Target, ribonuclease HII from Gemmiger: MMLKLRILDMKRFLQVLDTCSTRVQIVEPDGTHSCPIYAAVQENLCQRFEAAGYYLPLTLRVPDPSDYRKIVNYYVGDC

Starting design, a 78-residue minibinder: SAVRRFRRVRRDWKRDVRPFLGSKSLMVRELIEKRGDIMDSLADLVSKNPGDAKMINDLVDLLLKYSKRFFRRLARLN

The predicted pose of the binder on its target:
Amino acid sequence: MMLKLRILDMKRFLQVLDTCSTRVQIVEPDGTHSCPIYAAVQENLCQRFEAAGYYLPLTLRVPDPSDYRKIVNYYVGDC
Amino acid sequence: SAVRRFRRVRRDWKRDVRPFLGSKSLMVRELIEKRGDIMDSLADLVSKNPGDAKMINDLVDLLLKYSKRFFRRLARLN
């Protein structure tokens, strides 16, 4: 399952990801995947977010329906 | 059916957002795009998994949960 998101609140997004399983993956434009459970990946996301002016488009692969529901609930509620 | 419920929510979304599409507020336009992107992602998921009634109904319930709040926010910002 794939989600295209526009991240405007990185702190809350990372808090939601911390409640998800290790199966959630960030899909990069070059096709590589990274797992946001790793601190180095989260730090990179924060750096990209700040460099882009506090805005970050992301694509997620979310194979677990429970994680998918958590992320969708966060994102729809953040609107 | 669950697919029919989803299609109705999506149709109602398109109808209800229409008065705001001409808004000069950048925040209104951004919120419309943000919710439109997730609606399109969910439509793709439903089309690929039409028999998973539990998943589809859960997604519809989430969309309905926030629908009135979303449009009240658009009205305040418009």
């Amino acid at each position: 399952m794939m989600l295209k998101l526009r991240i405007l609140d990185m702190k809350r997004f990372l808090q939601v990801l911390d409640t998800c399983s290790t199966r959630v993956q960030i899909v990069e434009p070059d096709g590589t995947h990274s797992c946001p459970i790793y601190a180095a990946v989260q730090e990179n996301l924060c750096q990209r977010f700040e460099a882009a002016g506090y805005y970050l488009p992301l694509t997620l692969r979310v194979p677990d329906p429970s994680d998918y529901r958590k992320i969708v609930n966060y994102y729809v509620g953040d609107c | 059916s669950a697919v029919r419920r989803f299609r109705r929510v999506r149709r109602d979304w398109k109808r209800d957002v229409r008065p705001f599409l001409g808004s000069k507020s950048l925040m209104v336009r951004e919120l419309i795009e943000k919710r439109g992107d997730i609606m399109d992602s969910l439509a793709d998921l439903v089309s690929k998994n039409p028999g998973d009634a539990k998943m589809i109904n859960d997604l519809v319930d989430l969309l309905l949960k926030y629908s009135k709040r979303f449009f009240r926010r658009l009205a305040r910002l418009n």

The site has two parts. A target helix presents a mostly hydrophobic face made of Y68, V72, Y75 and V76, then runs through G77 and D78 to the terminal C79. Beside it lie the target's N-terminal strand, carrying the positively charged R6, and the loop residues L8 and Y55. The binder's second helix spans both parts, with E30, E33, K34 and D37 gathered around target R6, and I38, L42 and L45 on the hydrophobic face. Its third helix follows the target helix out to C79.

All structures here are computed, and the effect of each substitution is inferred from a prediction of the interface rather than measured. Each round builds on the running best, which at first is the starting design.

Round 1 makes two substitutions in the binder's third helix, Y66L and R73V. Y66 hydrogen bonds to target N73 and lies against V76 and G77, while binder R73 rests on target C79 and hydrogen bonds to its backbone. The pair is disfavored by the calculation. The variant cannot be placed reliably on the target, so there are no new contacts to inspect. Both replacements are shorter and lack side-chain hydrogen bonding groups, which could loosen the hold on the end of the target helix, but their effects cannot be separated.

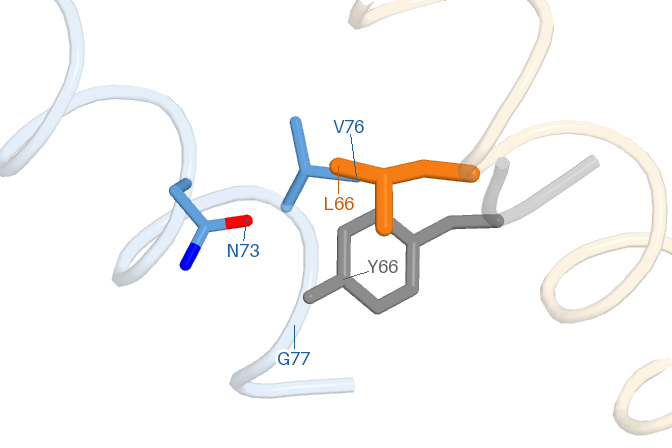
Y66L near target N73, V76 and G77, with the old side chain in gray, the new one in orange and the target's residues in blue. The close-ups each come from a single predicted structure, whose polar contacts are dashed; the description keeps to bonds found in a majority of the models.

Round 2 combines R35P in the second helix with Y66G in the third. R35 only grazes target V76 and C79, whereas Y66 has the contacts with N73, V76 and G77 just described. This variant ranks lower than the start, and its binding geometry is uncertain. Proline removes a backbone hydrogen bond within a helix, and glycine adds flexibility while deleting the whole aromatic side chain, so either could be responsible.

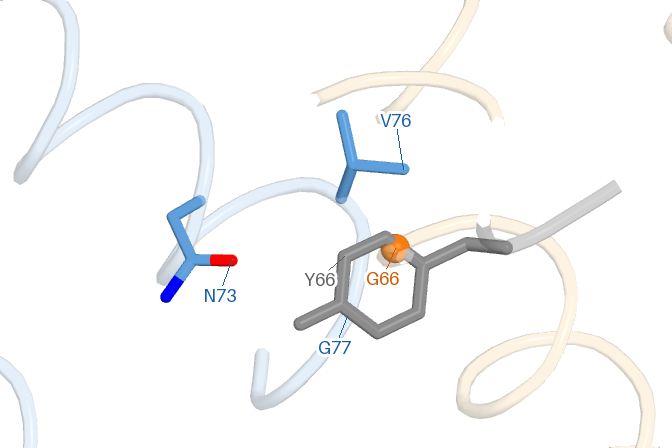
Y66G, shown with target N73, V76 and G77.

Round 3 tests K34L alone. This second-helix lysine forms a salt bridge with target D78, hydrogen bonds to the backbone of R6, and lies among L8, Y75 and C79. Predicted affinity decreases, and no dependable model of the complex emerges. Lysine offers a long hydrocarbon stem with a charged tip. Leucine keeps the greasy character but has neither the reach nor the polar end, which this position probably needs.

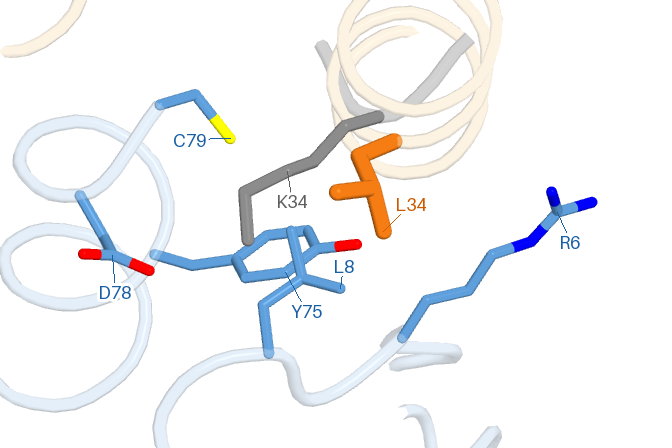
K34L among target R6, L8, Y75, D78 and C79.

Round 4 tries R35V, replacing the arginine that skims target V76 and C79. The ranking is essentially unchanged, and the start remains the running best. V35 sits against C79. Elsewhere, binder L59 picks up target V72 and binder R69 hydrogen bonds to the backbone of G77, while K34 loses its bond to the R6 backbone. These small gains and losses may simply offset one another.

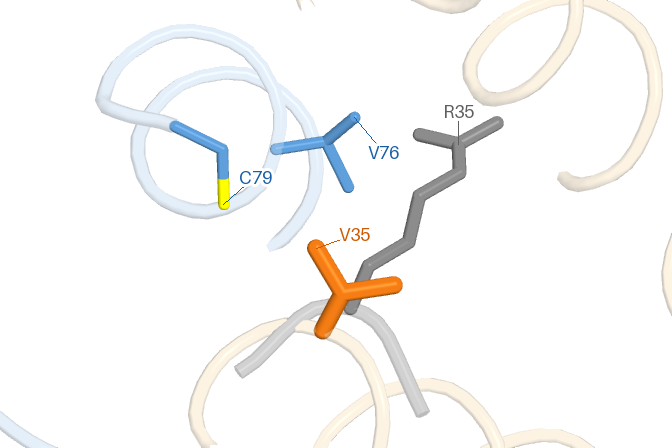
R35V beside target V76 and C79.

Round 5 introduces E33W in the second helix, where the glutamate lies along target R6 and forms a salt bridge with it. Predicted affinity stays about the same, and the substitution is not kept. The tryptophan still contacts R6, without the charge pairing, and K34 again loses its backbone hydrogen bond. An aromatic ring is a reasonable partner for arginine and may make up for what is lost.

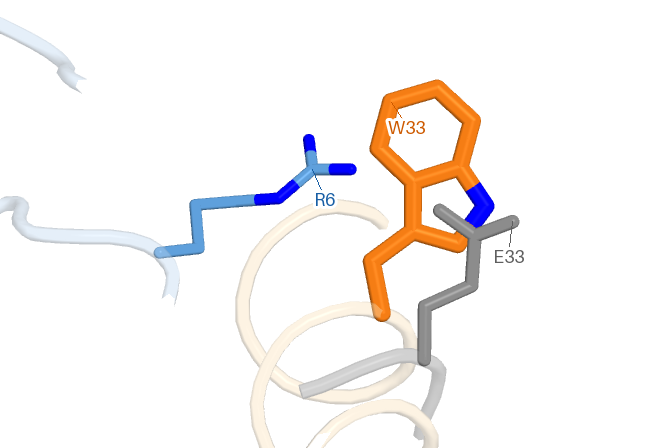
E33W next to target R6.

Round 6 pairs K34N with L63F. K34 links the target's R6 backbone to D78, and L63, in the third helix, touches target V76. The variant is predicted to bind more weakly, with no trustworthy placement on the target. Asparagine is probably too short to do the lysine's job and lacks its charge, while phenylalanine might crowd V76. This round cannot say how much each contributes.

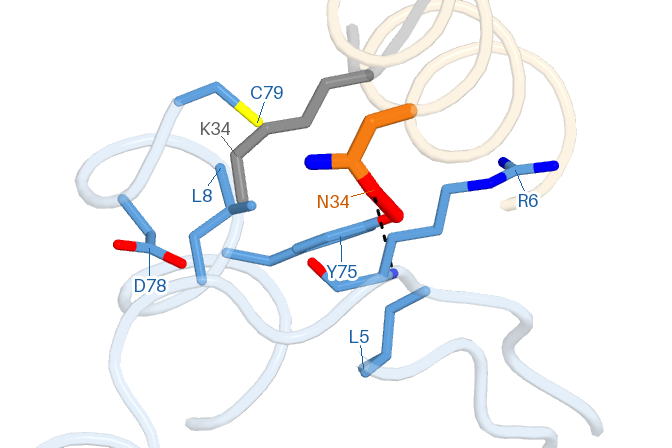
K34N, with target L5, R6, L8, Y75, D78 and C79.

Round 7 makes the single substitution L63K at that same contact with target V76. Predicted affinity decreases sharply. The complex is too uncertain to read contacts from, but a likely explanation is that lysine brings a charge into a hydrophobic patch with no partner to offset the cost of burying it. It could also disturb the packing between the binder's own helices.

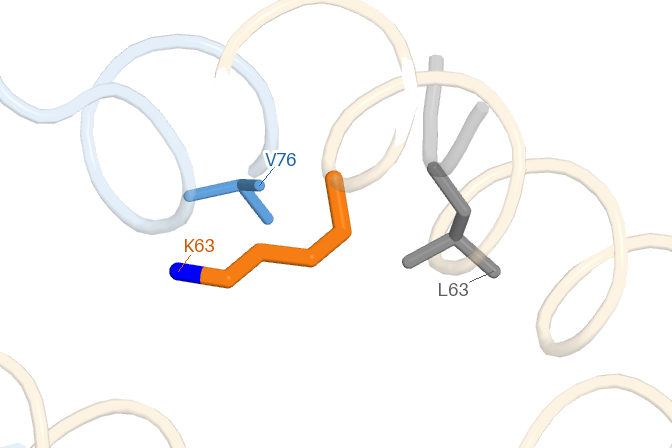
L63K opposite target V76.

Round 8, still working from the starting design, reverses a charge with E30R. E30 is one of the second-helix acids that form salt bridges with target R6. The variant ranks far higher and becomes the running best. R30 lies against target Y55 and makes a backbone hydrogen bond to it. Binder E33 also gains a hydrogen bond to Y55 and L62 reaches target V76, although L31 leaves C79 and Y66 loses its bond to N73. The likely benefit is that the long arginine, well suited to lying on an aromatic ring, brings the Y55 loop into the interface while E33 and D37 remain to pair with R6.

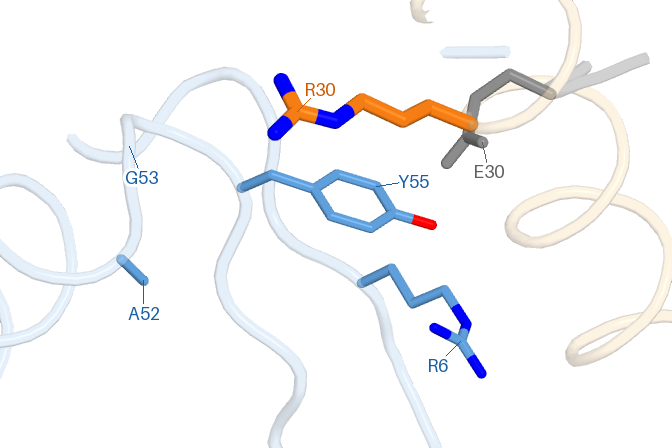
E30R, shown with target R6, A52, G53 and Y55.

Round 9 adds F70Y and R73E, both in the third helix. In the running best, F70 touches target C79, and binder R73 hydrogen bonds to the backbone of D78 and C79. The pair is favored by the calculation and is carried forward with E30R. Y70 keeps the contact with C79, while E73 has no consistent partner on the target. Binder L31 returns to C79, and E33 and K34 both settle against Y55, at the cost of K34's packing against D78 and L62's against V76. A closer fit around Y55 may explain the gain, but neither substitution can be credited alone.

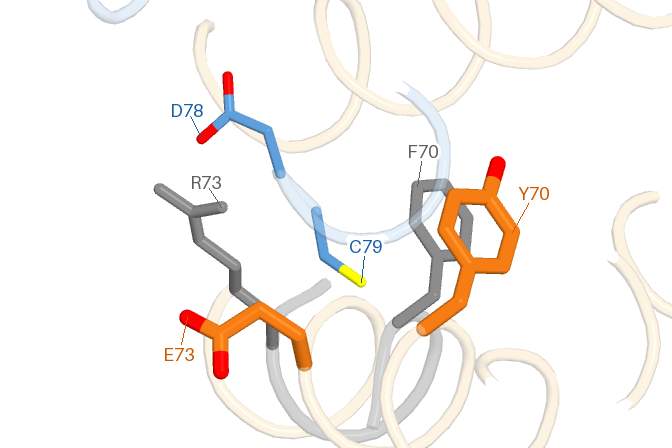
R73E and F70Y near target D78 and C79.

Round 10 tests R69Q in the binder's third helix, where the arginine leans on target C79. The calculation has no real preference, so the running best stands. Q69 keeps that contact and adds a hydrogen bond to the backbone of target G77. A hydrogen bond at the rim of an interface often just replaces one to water, which may be why it adds little.

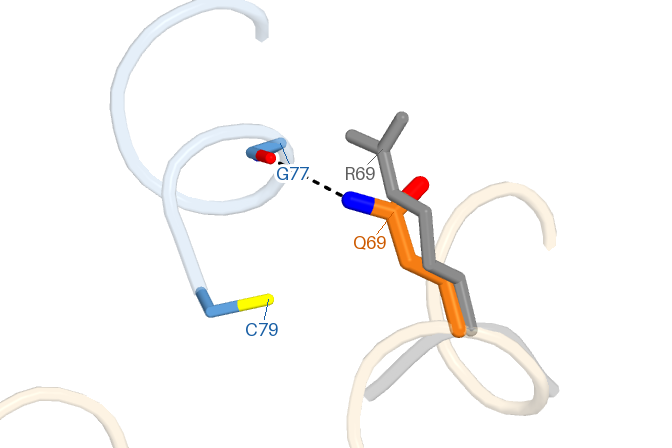
Binder R69Q beside target G77 and C79.

Round 11 changes the same binder arginine, with its contact on target C79, by R69A. Predicted affinity again holds level, and the arginine stays. Alanine hardly reaches C79. Taken with the glutamine result, this suggests that the side chain here contributes little even though it touches the target.

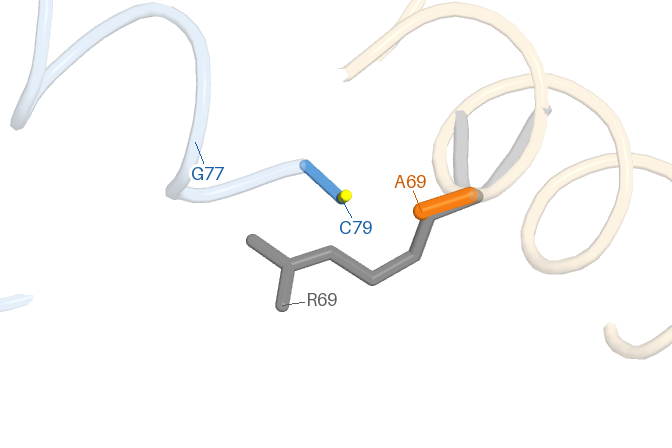
Binder R69A, with target G77 and C79.

Round 12 swaps two second-helix acids for their amides, E33Q and D37N. Both acids form salt bridges with target R6, and E33 also lies against R6 and Y55 and hydrogen bonds to the latter. The variant ranks about level with the running best and is not adopted. Q33 preserves the packing and the bond to Y55, while N37 only brushes target K4, R6 and Y75. Both salt bridges disappear at no evident net cost, so charge pairing with R6 seems less important than the starting structure would suggest.

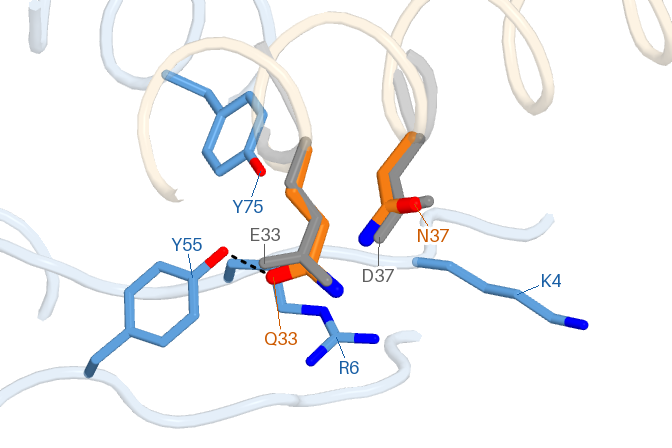
E33Q and D37N among target K4, R6, Y55 and Y75.

Round 13 tries K34Y. The lysine now lies among target R6, L8, Y55 and Y75, hydrogen bonds to the backbones of R6 and D78, makes a backbone hydrogen bond with Y75, and pairs with the charge of D78. The substitution is strongly disfavored by the calculation. Y34 touches R6, L8, Y55, Y75 and C79 but makes none of those polar interactions. Binder R35 gains contact with V76, while R30 loses its packing against Y55 and E33 lets go of Y55 altogether. As with leucine, filling the space appears not to replace the charged tip, and the bulky ring may also displace its neighbors from the loop.

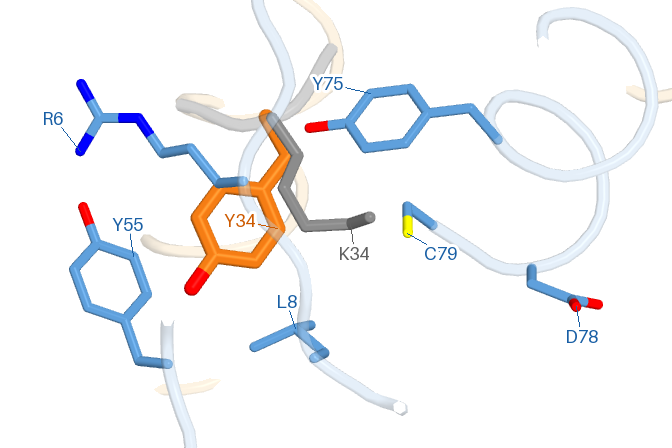
K34Y, shown with target R6, L8, Y55, Y75, D78 and C79.

Round 14 makes Y70I, at the third-helix tyrosine resting on target C79. This design is predicted to bind more weakly. I70 still touches C79, but binder E33 no longer packs against Y55, and R35 loses a hydrogen bond to the backbone of V76. The local contact does not explain the drop. Possibly an aromatic ring supports the arrangement of the binder's helices better than a short, branched side chain.

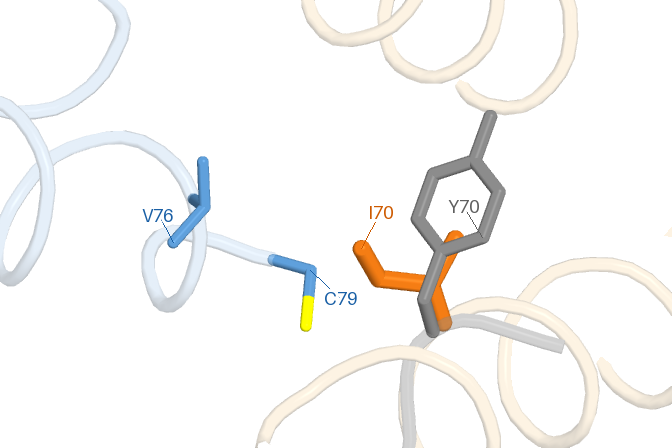
Y70I near target V76 and C79.

Round 15 tests L62I in the third helix, where the leucine contacts target V72 and N73. Predicted affinity increases, and this variant becomes the running best. I62 retains both contacts and also reaches V76, while binder Y66 gives up a hydrogen bond to N73 that comes and goes across these models. Isoleucine is the same size as leucine but branches nearer the backbone, so the gain probably reflects a better match in shape to the two valines.

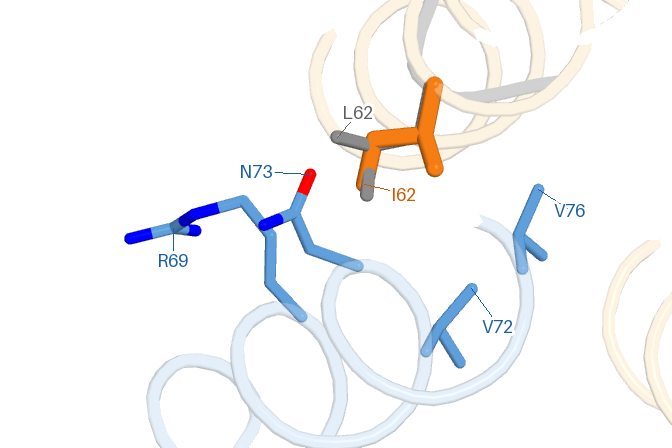
L62I, with target R69, V72, N73 and V76.

Round 16 introduces Y66T, replacing the ring that covers target V76 and G77. The variant ranks far lower and is dropped. T66 touches V76 but no longer reaches G77. Binder I38 gains contact with V76, but R30 loses its backbone hydrogen bond to Y55, E33 its packing on Y55, and K34 its salt bridge with D78. Glycine leaves a flat patch on a helix that a large ring can cover well. Since the running best already lacks the bond to N73, the tyrosine's ring probably matters more than its hydroxyl, a reading consistent with the leucine and glycine variants.

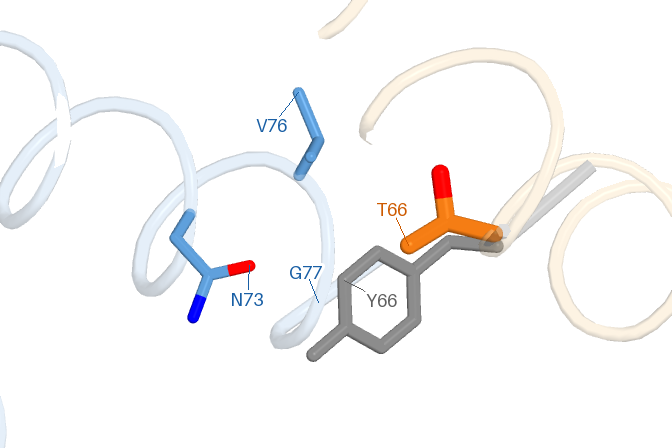
Y66T beside target N73, V76 and G77.

The best design overall comes from round 15. It carries E30R, L62I, F70Y and R73E, ranks far higher than the start, and has a confidently predicted interface.

Its sequence: SAVRRFRRVRRDWKRDVRPFLGSKSLMVRRLIEKRGDIMDSLADLVSKNPGDAKMINDLVDILLKYSKRYFRELARLN

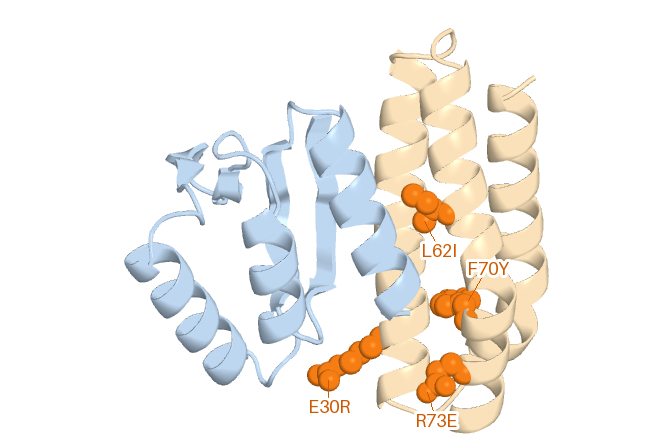
The whole final complex, with the target in pale blue, the binder in pale orange and the side chains that differ from the start as orange spheres.

On the binder's second helix, the predictions favor a lysine at position 34, with its stem against target L8, Y55 and Y75 and its tip linking the R6 backbone to D78. They also strongly favor arginine over glutamate at position 30, where it engages Y55. Binder I38, L42, L45 and L59 cover the hydrophobic face around target Y68, V72 and Y75, though none of them is varied here. On the third helix, the preferred set is isoleucine at 62 against V72 and V76, leucine at 63 against V76, tyrosine at 66 over V76 and G77, and an aromatic ring at 70 by C79.

The calculation is more relaxed about binder positions 33, 37 and 69, accepts valine at 35, and does not require a target contact from position 73. The changes it argues against are replacing K34 with a neutral side chain, putting lysine at 63, and trading the rings at 66 or 70 for smaller groups.